The target was an HTH cro/C1-type domain-containing protein.

Target sequence: MSVLKNRLKEHRSARNLTQADLAVMAQVSRKTINTIENEVFIPSTLLALSLARVLDVKVEDLFYLEET

Starting nanobody sequence, numbered sequentially along the chain: EVQLVESGGGLVQPGGSLRLSCAASGRTEGIYTAGWFRQAPGQEREFVALIRFIDGSTDYSDSAKGRFTISRDNAKNTVYLQMNSLKPEDTGVYFCAAARRGRPVKLYWGQGTQVTVSS

The two are predicted to dock like this:
């Protein structure tokens, strides 16, 4: 089965943004950002695309599938 | 640039109410969202509420739901947080934040206003 992985922390950190900063920009709670980064919460397609837009990257740069 | 100034904090007894204001000045065209966060000593900044300017939709943390209301006065470039039924756990510095459209998106934080709930 596939598991959703992400590079959200890497892209956020490269831009010197805190989780709270990114939460404001993406219009979600900081907890939402934290749980995505820790692979506890799988974002909706809308949220994934919004994060990519805010960070000015492709959604595939942020999220990918890994087989287990 | 954009400057955000919070006001309305203070000392209040448990069960009391406060209304926080966040006034925006400067280049405020293009702000598309604002929110409130809070921070107690030794803790990370915690989400409280946000409002989306396009449709007025809001989100609240679990601790804020039913007690706090975020609202916006577009004519005054001001966002409010009405806090009712305050508890000691609500004590902290409350920060206003806003994001402005652009390439890159620009993020602004206020200086914070202290809220203390004690018996």
């Amino acid at each position: 089965m596939s598991v959703l992985k992400n590079r959200l922390k890497e892209h956020r950190s490269a831009r010197n943004l805190t989780q709270a900063d990114l939460a404001v920009m993406a219009q979600v709670s900081r907890k939402t950002i934290n749980t995505i980064e820790n692979e506890v919460f799988i974002p909706s397609t809308l949220l994934a695309l919004s994060l990519a837009r805010v960070l000015d990257v492709k959604v595939e740069d942020l999220f990918y599938l890994e087989e287990t | 640039e954009v400057q955000l100034v919070e006001s309305g904090g203070g000392l209040v007894q448990p069960g009391g109410s406060l209304r926080l204001s966040c006034a925006a000045s400067g280049r405020t065209e293009g702000i598309y969202t604002a929110g409130w966060f809070r921070q107690a000593p030794g803790q990370e900044r915690e989400f409280v509420a946000l409002i989306r300017f396009i449709d007025g939709s809001t989100d609240y943390s679990d601790s804020a739901k039913g007690r706090f209301t975020i609202s916006r006065d577009n004519a005054k470039n001001t966002v409010y947080l009405q806090m009712n039924s305050l508890k000691p756990e609500d004590t902290g510095v409350y920060f206003c934040a806003a994001a402005r459209r652009g390439r890159p998106v620009k993020l602004y934080w206020g200086q914070g206003t202290q809220v203390t709930v004690s018996s």

All structures and binding changes reported here were predicted computationally rather than observed in experiments.

## Mutant 1: T33S, P104K

Under T33S and P104K, predicted affinity moved upward, and this mutant became the current lead. In CDR1, Ser33 kept the threonine's contacts with target Val24 and Gln27 and added a hydrogen bond to the Val24 backbone. In CDR3, Pro104 had made no steady contact, whereas Lys104 formed a salt bridge with target Asp56.

The binder also shifted: its Phe47 left target Ser29, its Leu50 left target Gln27 and Val28, and its Arg101 came against the like-charged target Arg53. The new polar bonds may have outweighed these costs, but neither substitution could be credited alone.

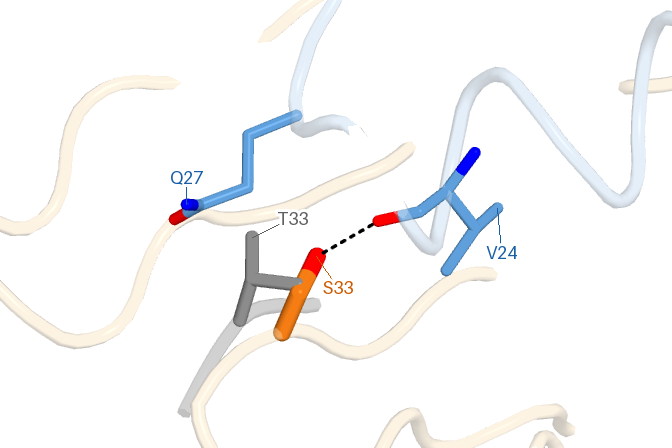
T33S is shown beside target Val24 and Gln27, with the old side chain gray, the new one orange and target residues blue. Here and below, any dashes link polar atoms that lie close in one sampled model; a bond that most other predictions lack is treated as absent in the text.

## Mutant 2: G35R, L50G

With G35R and L50G, affinity was expected to decrease sharply. Gly35 in CDR1 had grazed target Val24, and Leu50 in CDR2 had rested against it. The mutant bound in a different orientation, with Arg35 against target Ala14 and Asn16 and Gly50 lacking a steady partner. Adding a long, charged side chain while removing a nonpolar one probably spoiled the fit around target Val24.

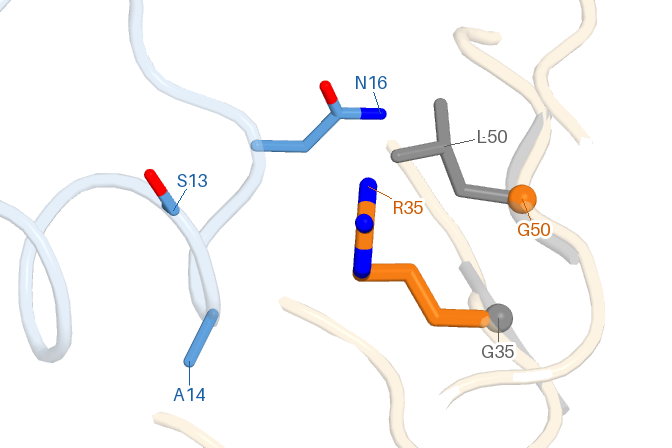
G35R and L50G are shown with target Ser13, Ala14 and Asn16, the old binder overlaid on the new pose.

## Mutant 3: K104R, V105I

In the presence of K104R and V105I, modelled binding appeared diminished. Binder Arg104 preserved the salt bridge to target Asp56 but lay near target Arg15, another positive charge. Binder Val105 had touched target Met25 and Val54 and hydrogen-bonded through its backbone to Arg15; Ile105 touched only target Arg53 and Val54. Both substitutions were conservative, yet charge repulsion or the lost contacts could have explained the decline.

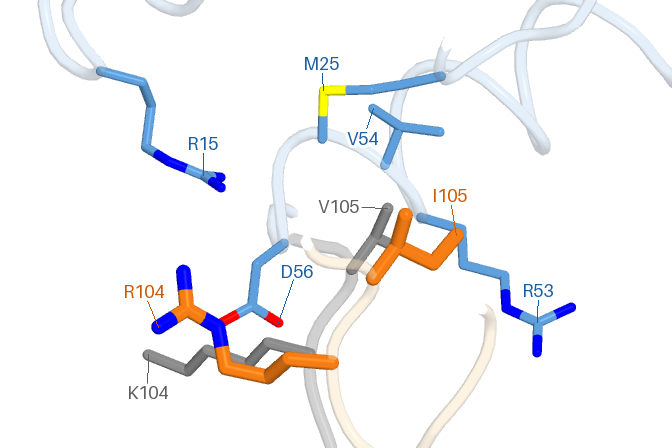
K104R and V105I are shown with target Arg15, Met25, Arg53, Val54 and Asp56.

## Mutant 4: A99F, V105W

For A99F and V105W, the model expected binding to fall steeply. In the current lead, the compact CDR3 residues Ala99 and Val105 both lay against target Met25. The mutant could not be placed reliably, so its contacts were unknown, but two aromatic side chains may have overfilled that space.

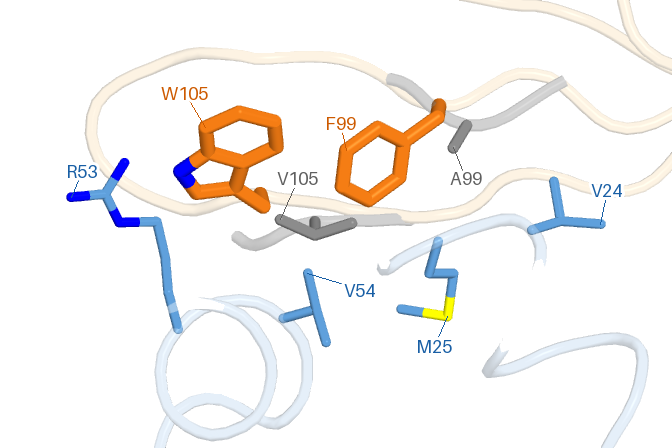
A99F and V105W are shown with target Val24, Met25, Arg53 and Val54.

## Mutant 5: R52Y, D59Y

Together, R52Y and D59Y pushed predicted binding far downward. In CDR2, Arg52 had lain along target Gln27 and hydrogen-bonded to its backbone, while Asp59 had only brushed target Val28 and Ser29. No dependable complex emerged. The tyrosine rings may have fitted poorly against this target loop, although their effects could not be separated.

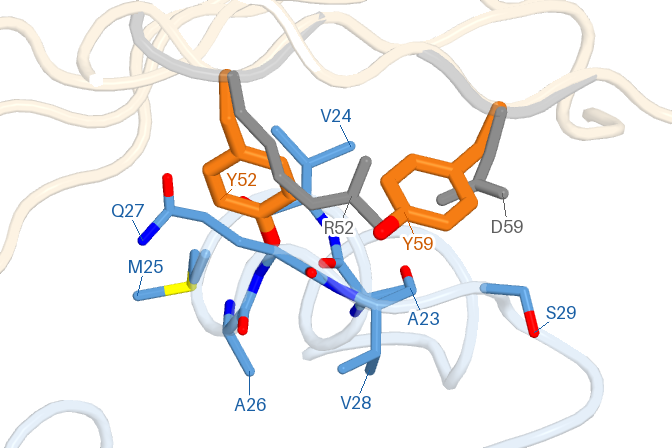
R52Y and D59Y are overlaid on the earlier design's pose, beside target residues Ala23 through Ser29.

## Mutant 6: L50E, V105T

Under L50E and V105T, computed affinity moved sharply downward. Binder Leu50 had covered target Val24, and binder Val105 had met target Met25 and Val54. The mutant's position was uncertain. Burying a carboxylate or a hydroxyl against these nonpolar residues would strip away water without replacing its hydrogen bonds, a plausible reason for the loss.

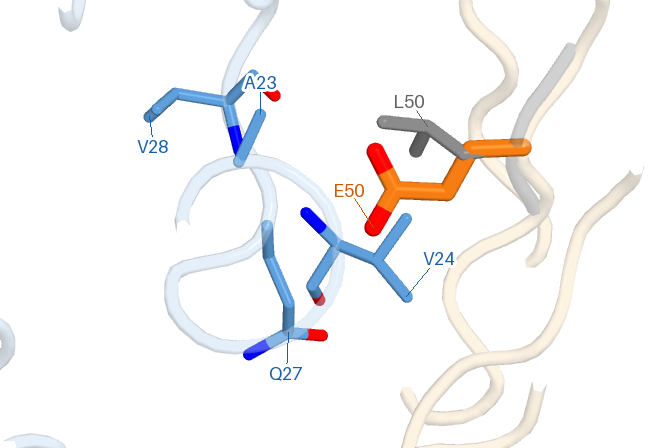
L50E is overlaid on the earlier design's pose, beside target Ala23, Val24, Gln27 and Val28.

## Mutant 7: S33N, K104P, V105P

With S33N, K104P and V105P, affinity was predicted to decrease greatly. The replaced binder residues had made polar bonds to target Val24, Asp56 and Arg15, respectively, and no trustworthy arrangement was found without them. Returning to Pro104 removed the charge needed for the salt bridge, and consecutive prolines may also have distorted CDR3.

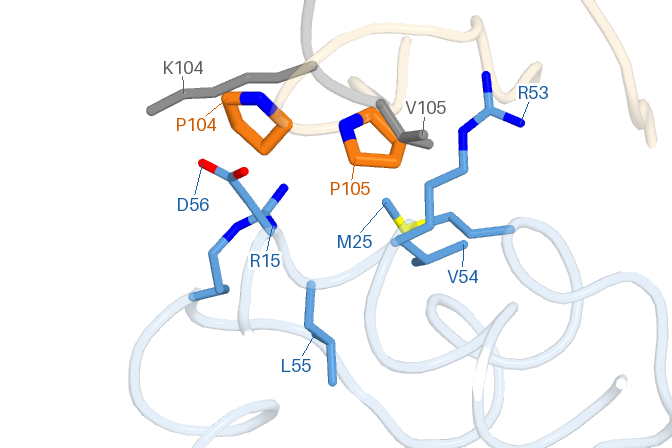
K104P and V105P are overlaid on the earlier design's pose, near target Arg15, Met25, Val54 and Asp56.

## Mutant 8: L50W, R52H, L107V

In the presence of L50W, R52H and L107V, predicted binding appeared much diminished. Leu107 in CDR3 had spanned Asp21, Val24 and Met25 on a target helix, while binder Leu50 and Arg52 had met target Val24 and Gln27, respectively. The new contacts remained unresolved. Valine may have been too short to reach across the helix, or tryptophan too large to sit beside it.

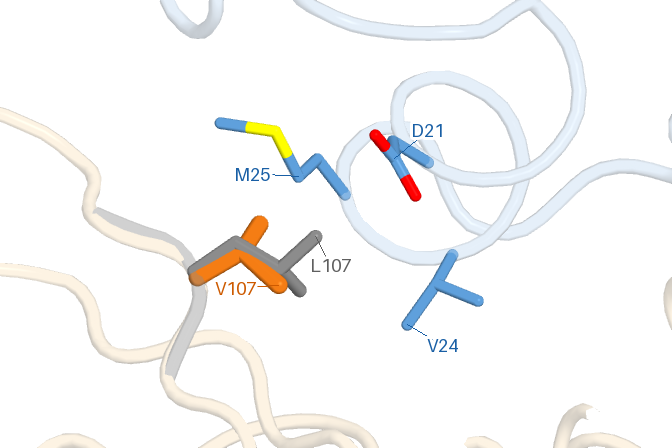
L107V is overlaid on the earlier design's pose, beside target Asp21, Val24 and Met25.

## Mutant 9: Y32F, R101Y, L107Y

For Y32F, R101Y and L107Y, binding was expected to fall heavily. Tyr32 in CDR1 had contacted target Met25 and Gln27 and hydrogen-bonded to the Met25 backbone. The mutant had no well-defined binding mode. Any relief from removing the positive charge near target Arg53 was perhaps outweighed by the loss of the binder's Tyr32 hydroxyl or the added bulk at its position 107.

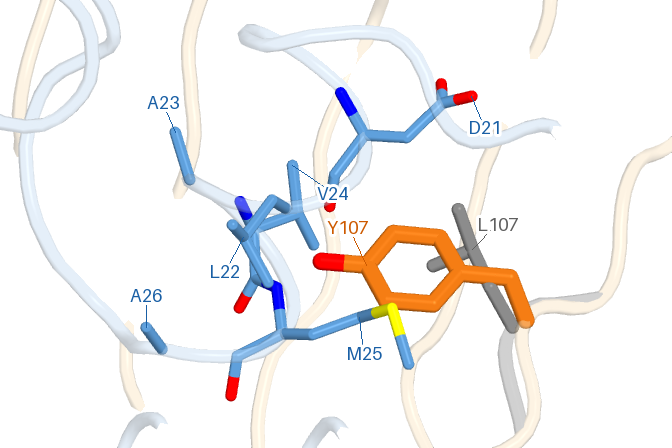
L107Y is overlaid on the earlier design's pose, beside target residues Asp21 through Ala26.

## Mutant 10: L50Y, R101F, V105W

Combined, L50Y, R101F and V105W pushed modelled binding strongly downward. The original binder residues had rested against target Val24, Arg53 and the Met25–Val54 pair, respectively. With aromatic rings at all three positions, the binder could not be located with confidence, suggesting that extra hydrophobic surface did not make up for a mismatch in shape.

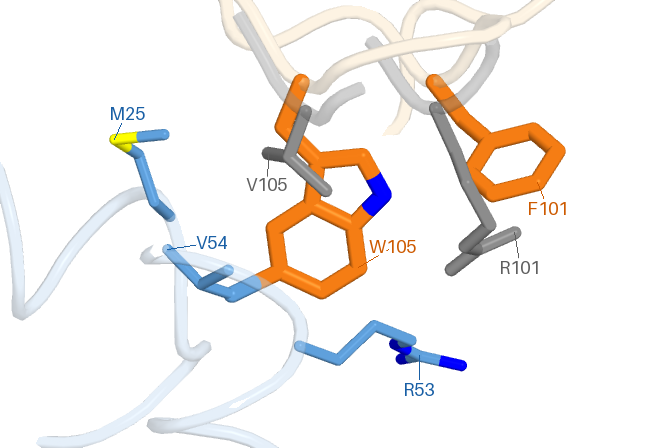
R101F and V105W are shown with target Met25, Arg53 and Val54.

## Mutant 11: G35V, R52T

Under G35V and R52T, predicted affinity moved downward. Binder Val35 made fuller contact with target Val24 than glycine had. Binder Thr52 still touched target Gln27 but lacked the hydrogen bond to its backbone, and binder Arg101 no longer leaned on target Arg53. The added nonpolar contact thus brought no net benefit; either crowding at position 35 or the unreplaced hydrogen bond may have contributed.

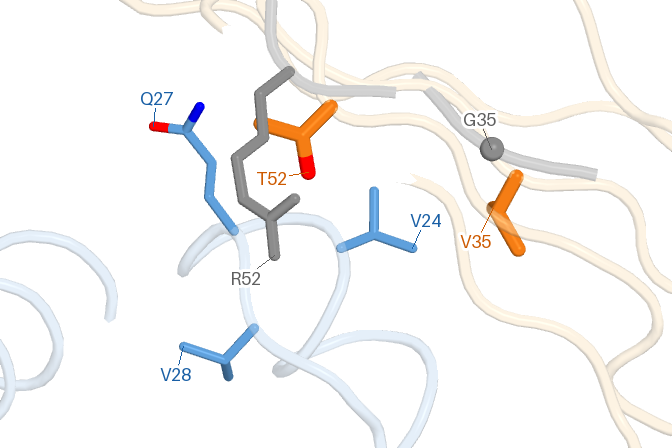
G35V and R52T are shown with target Val24, Gln27 and Val28.

## Mutant 12: Y32W, L50W, R101D

With Y32W, L50W and R101D, affinity was expected to decrease substantially. Binder Asp101 could in principle have paired with target Arg53, but no reliable structure supported this. The tryptophans replaced binder Tyr32, bonded to the target Met25 backbone, and binder Leu50, seated on target Val24. Disruption there may have masked any benefit of the charge reversal.

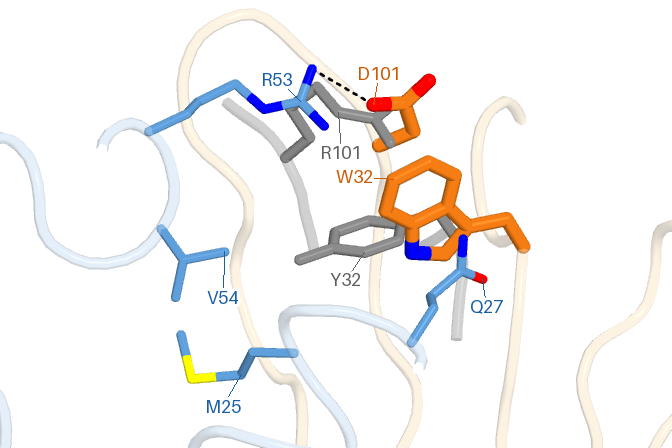
Y32W and R101D are shown with target Met25, Gln27, Arg53 and Val54.

## Mutant 13: Y32L, V105W

In the presence of Y32L and V105W, computed binding appeared greatly diminished. Binder Tyr32 and Val105 had both touched target Met25, and the mutant's placement was unclear. A leucine side chain cannot hydrogen-bond, and V105W had already accompanied large predicted losses in mutants 4 and 10, so either substitution could have been responsible.

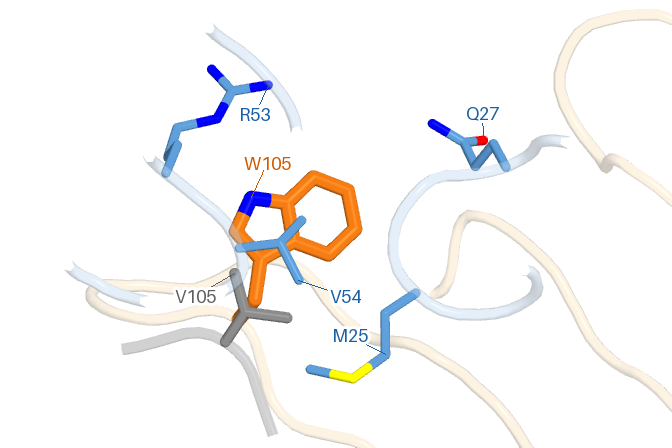
V105W is shown with target Met25, Gln27, Arg53 and Val54.

## Mutant 14: G35L, R52F, L107Q

Overall, G35L, R52F and L107Q pushed predicted binding steeply downward. They added bulk near target Val24, removed a hydrogen-bond donor beside target Gln27, and put a polar amide where binder Leu107 had covered the target helix. No credible binding geometry was obtained to distinguish these possible causes.

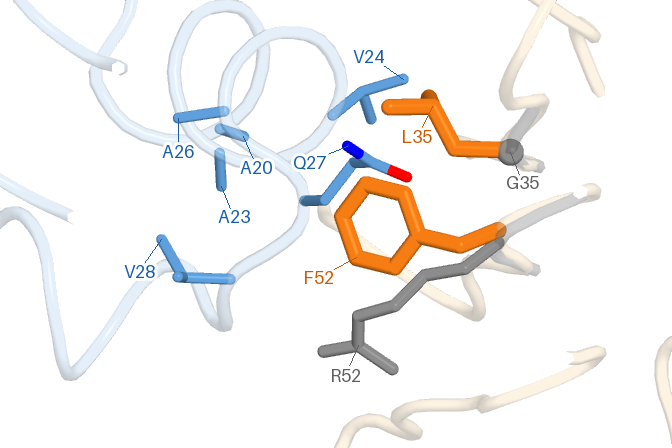
G35L and R52F are overlaid on the earlier design's pose, near target Ala20, Ala23, Val24 and Gln27.

## Mutant 15: R52A, I54N

Under R52A and I54N, modelled affinity moved upward, and this mutant replaced mutant 1 as the current lead. In CDR2, Ala52 stayed against target Gln27 but gave up the arginine's hydrogen bond to its backbone. Binder Asn54 formed its own hydrogen bond to Gln27, where Ile54 had made no steady contact.

Binder Phe47, Leu50 and Asp59 gained contacts with target Ala20, Ala23 and Ser29, respectively, while binder Leu107 lost target Val24. A small residue at position 52, with a polar partner nearby, may have let this face settle closer.

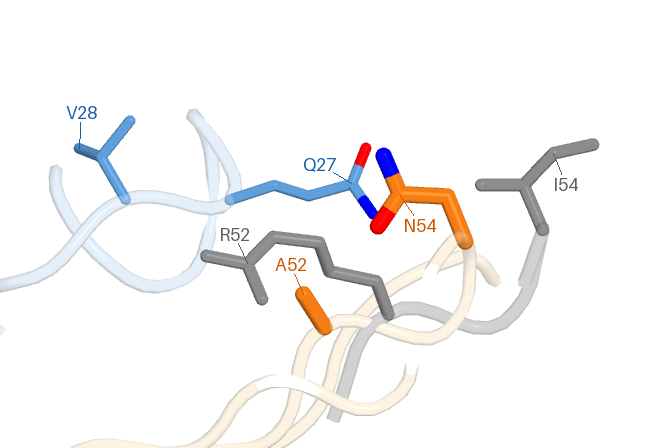
R52A and I54N are shown with target Gln27 and Val28.

## Mutant 16: A34G, R100Y, K106Y

With A34G, R100Y and K106Y, affinity was predicted to increase, making this mutant the current lead. Gly34 in CDR1 only skimmed target Val24, as alanine had. In CDR3, position 100 still lacked a steady partner, and Tyr106 made a marginal new contact with target Met25.

Elsewhere, binder Ala99 and Val105 gained contacts with target Val24 and Arg53, respectively, and binder Asn54 lost its hydrogen bond to target Gln27. The substituted residues' own contacts did not explain the gain, which may have reflected altered loop shape or reduced positive charge.

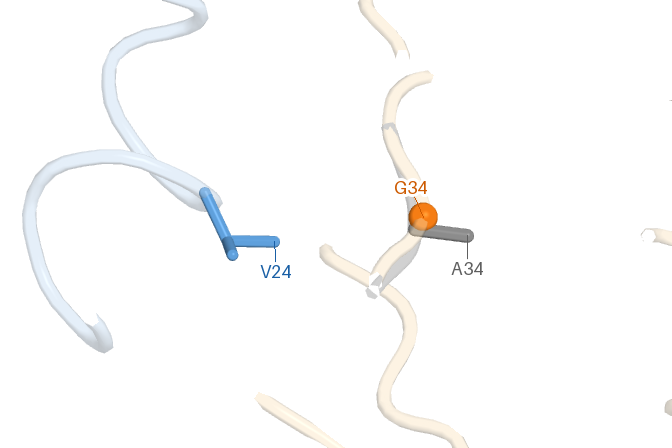
A34G is shown with target Val24.

## Mutant 17: A99Y, R101Q

In the presence of A99Y and R101Q, predicted binding appeared severely diminished. Binder Ala99 had nestled against target Val24 and Met25, while binder Arg101 had remained near target Arg53. The mutant could not be positioned convincingly. Glutamine removed a like charge, but tyrosine may have been too large for the alanine's place, as suspected for phenylalanine in mutant 4.

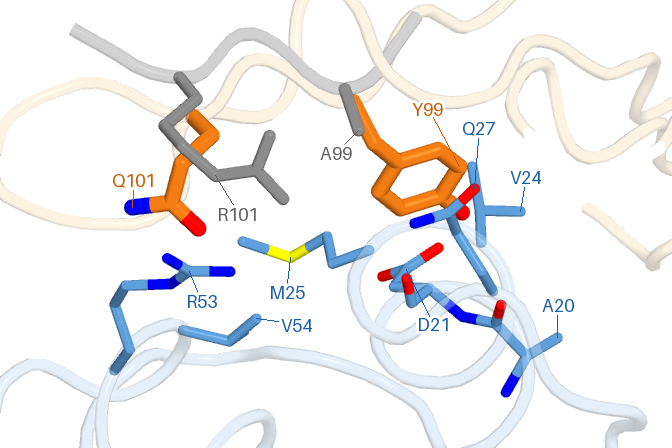
A99Y and R101Q are overlaid on the earlier design's pose, near target Val24, Met25, Arg53 and Val54.

## Final design and target preferences

Mutant 16 was the best design overall, carrying T33S, A34G, R52A, I54N, R100Y, P104K and K106Y. It was predicted to bind far better than the starting nanobody, and its interface was modelled with confidence.

Final sequence: EVQLVESGGGLVQPGGSLRLSCAASGRTEGIYSGGWFRQAPGQEREFVALIAFNDGSTDYSDSAKGRFTISRDNAKNTVYLQMNSLKPEDTGVYFCAAAYRGRKVYLYWGQGTQVTVSS

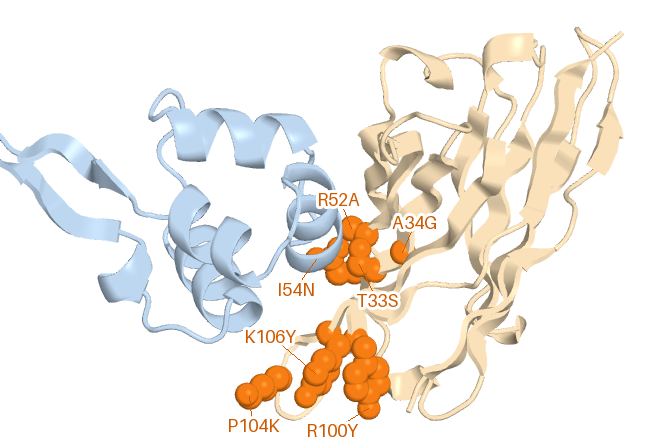
The final complex is shown with the target pale blue, the binder pale orange and side chains that differ from the start as orange spheres.

The predictions favored a close nonpolar fit around the target helix bearing Ala20, Val24 and Met25. The binder supplied it through framework Phe37 and Phe47, medium-sized aliphatic residues at Leu50, Val105 and Leu107, and a small Ala99. Polar bonds surrounded this core: binder Tyr32 and Ser33 hydrogen-bonded to the target backbone at Met25 and Val24, and binder Asp59 to that of Arg30. Positive side chains at binder Arg45 and Lys104 paired with target Asp21 and Asp56. Beside target Gln27, alanine at binder position 52 was favored when introduced with Asn54, although the asparagine's hydrogen bond did not persist. Binder Gly34, Tyr100 and Tyr106 were favored as a group despite little direct contact.

The predictions disfavored mutants that enlarged binder Gly35, replaced Tyr32, put aromatic rings at positions 50, 52, 99, 105 or 107, or made the aliphatic core polar. Every mutant that replaced binder Arg101 also fared much worse, despite that residue's proximity to target Arg53. Because substitutions were always made in combination, these patterns did not isolate single residues, but together they favored preserving the compact core and adding polar partners at its edge.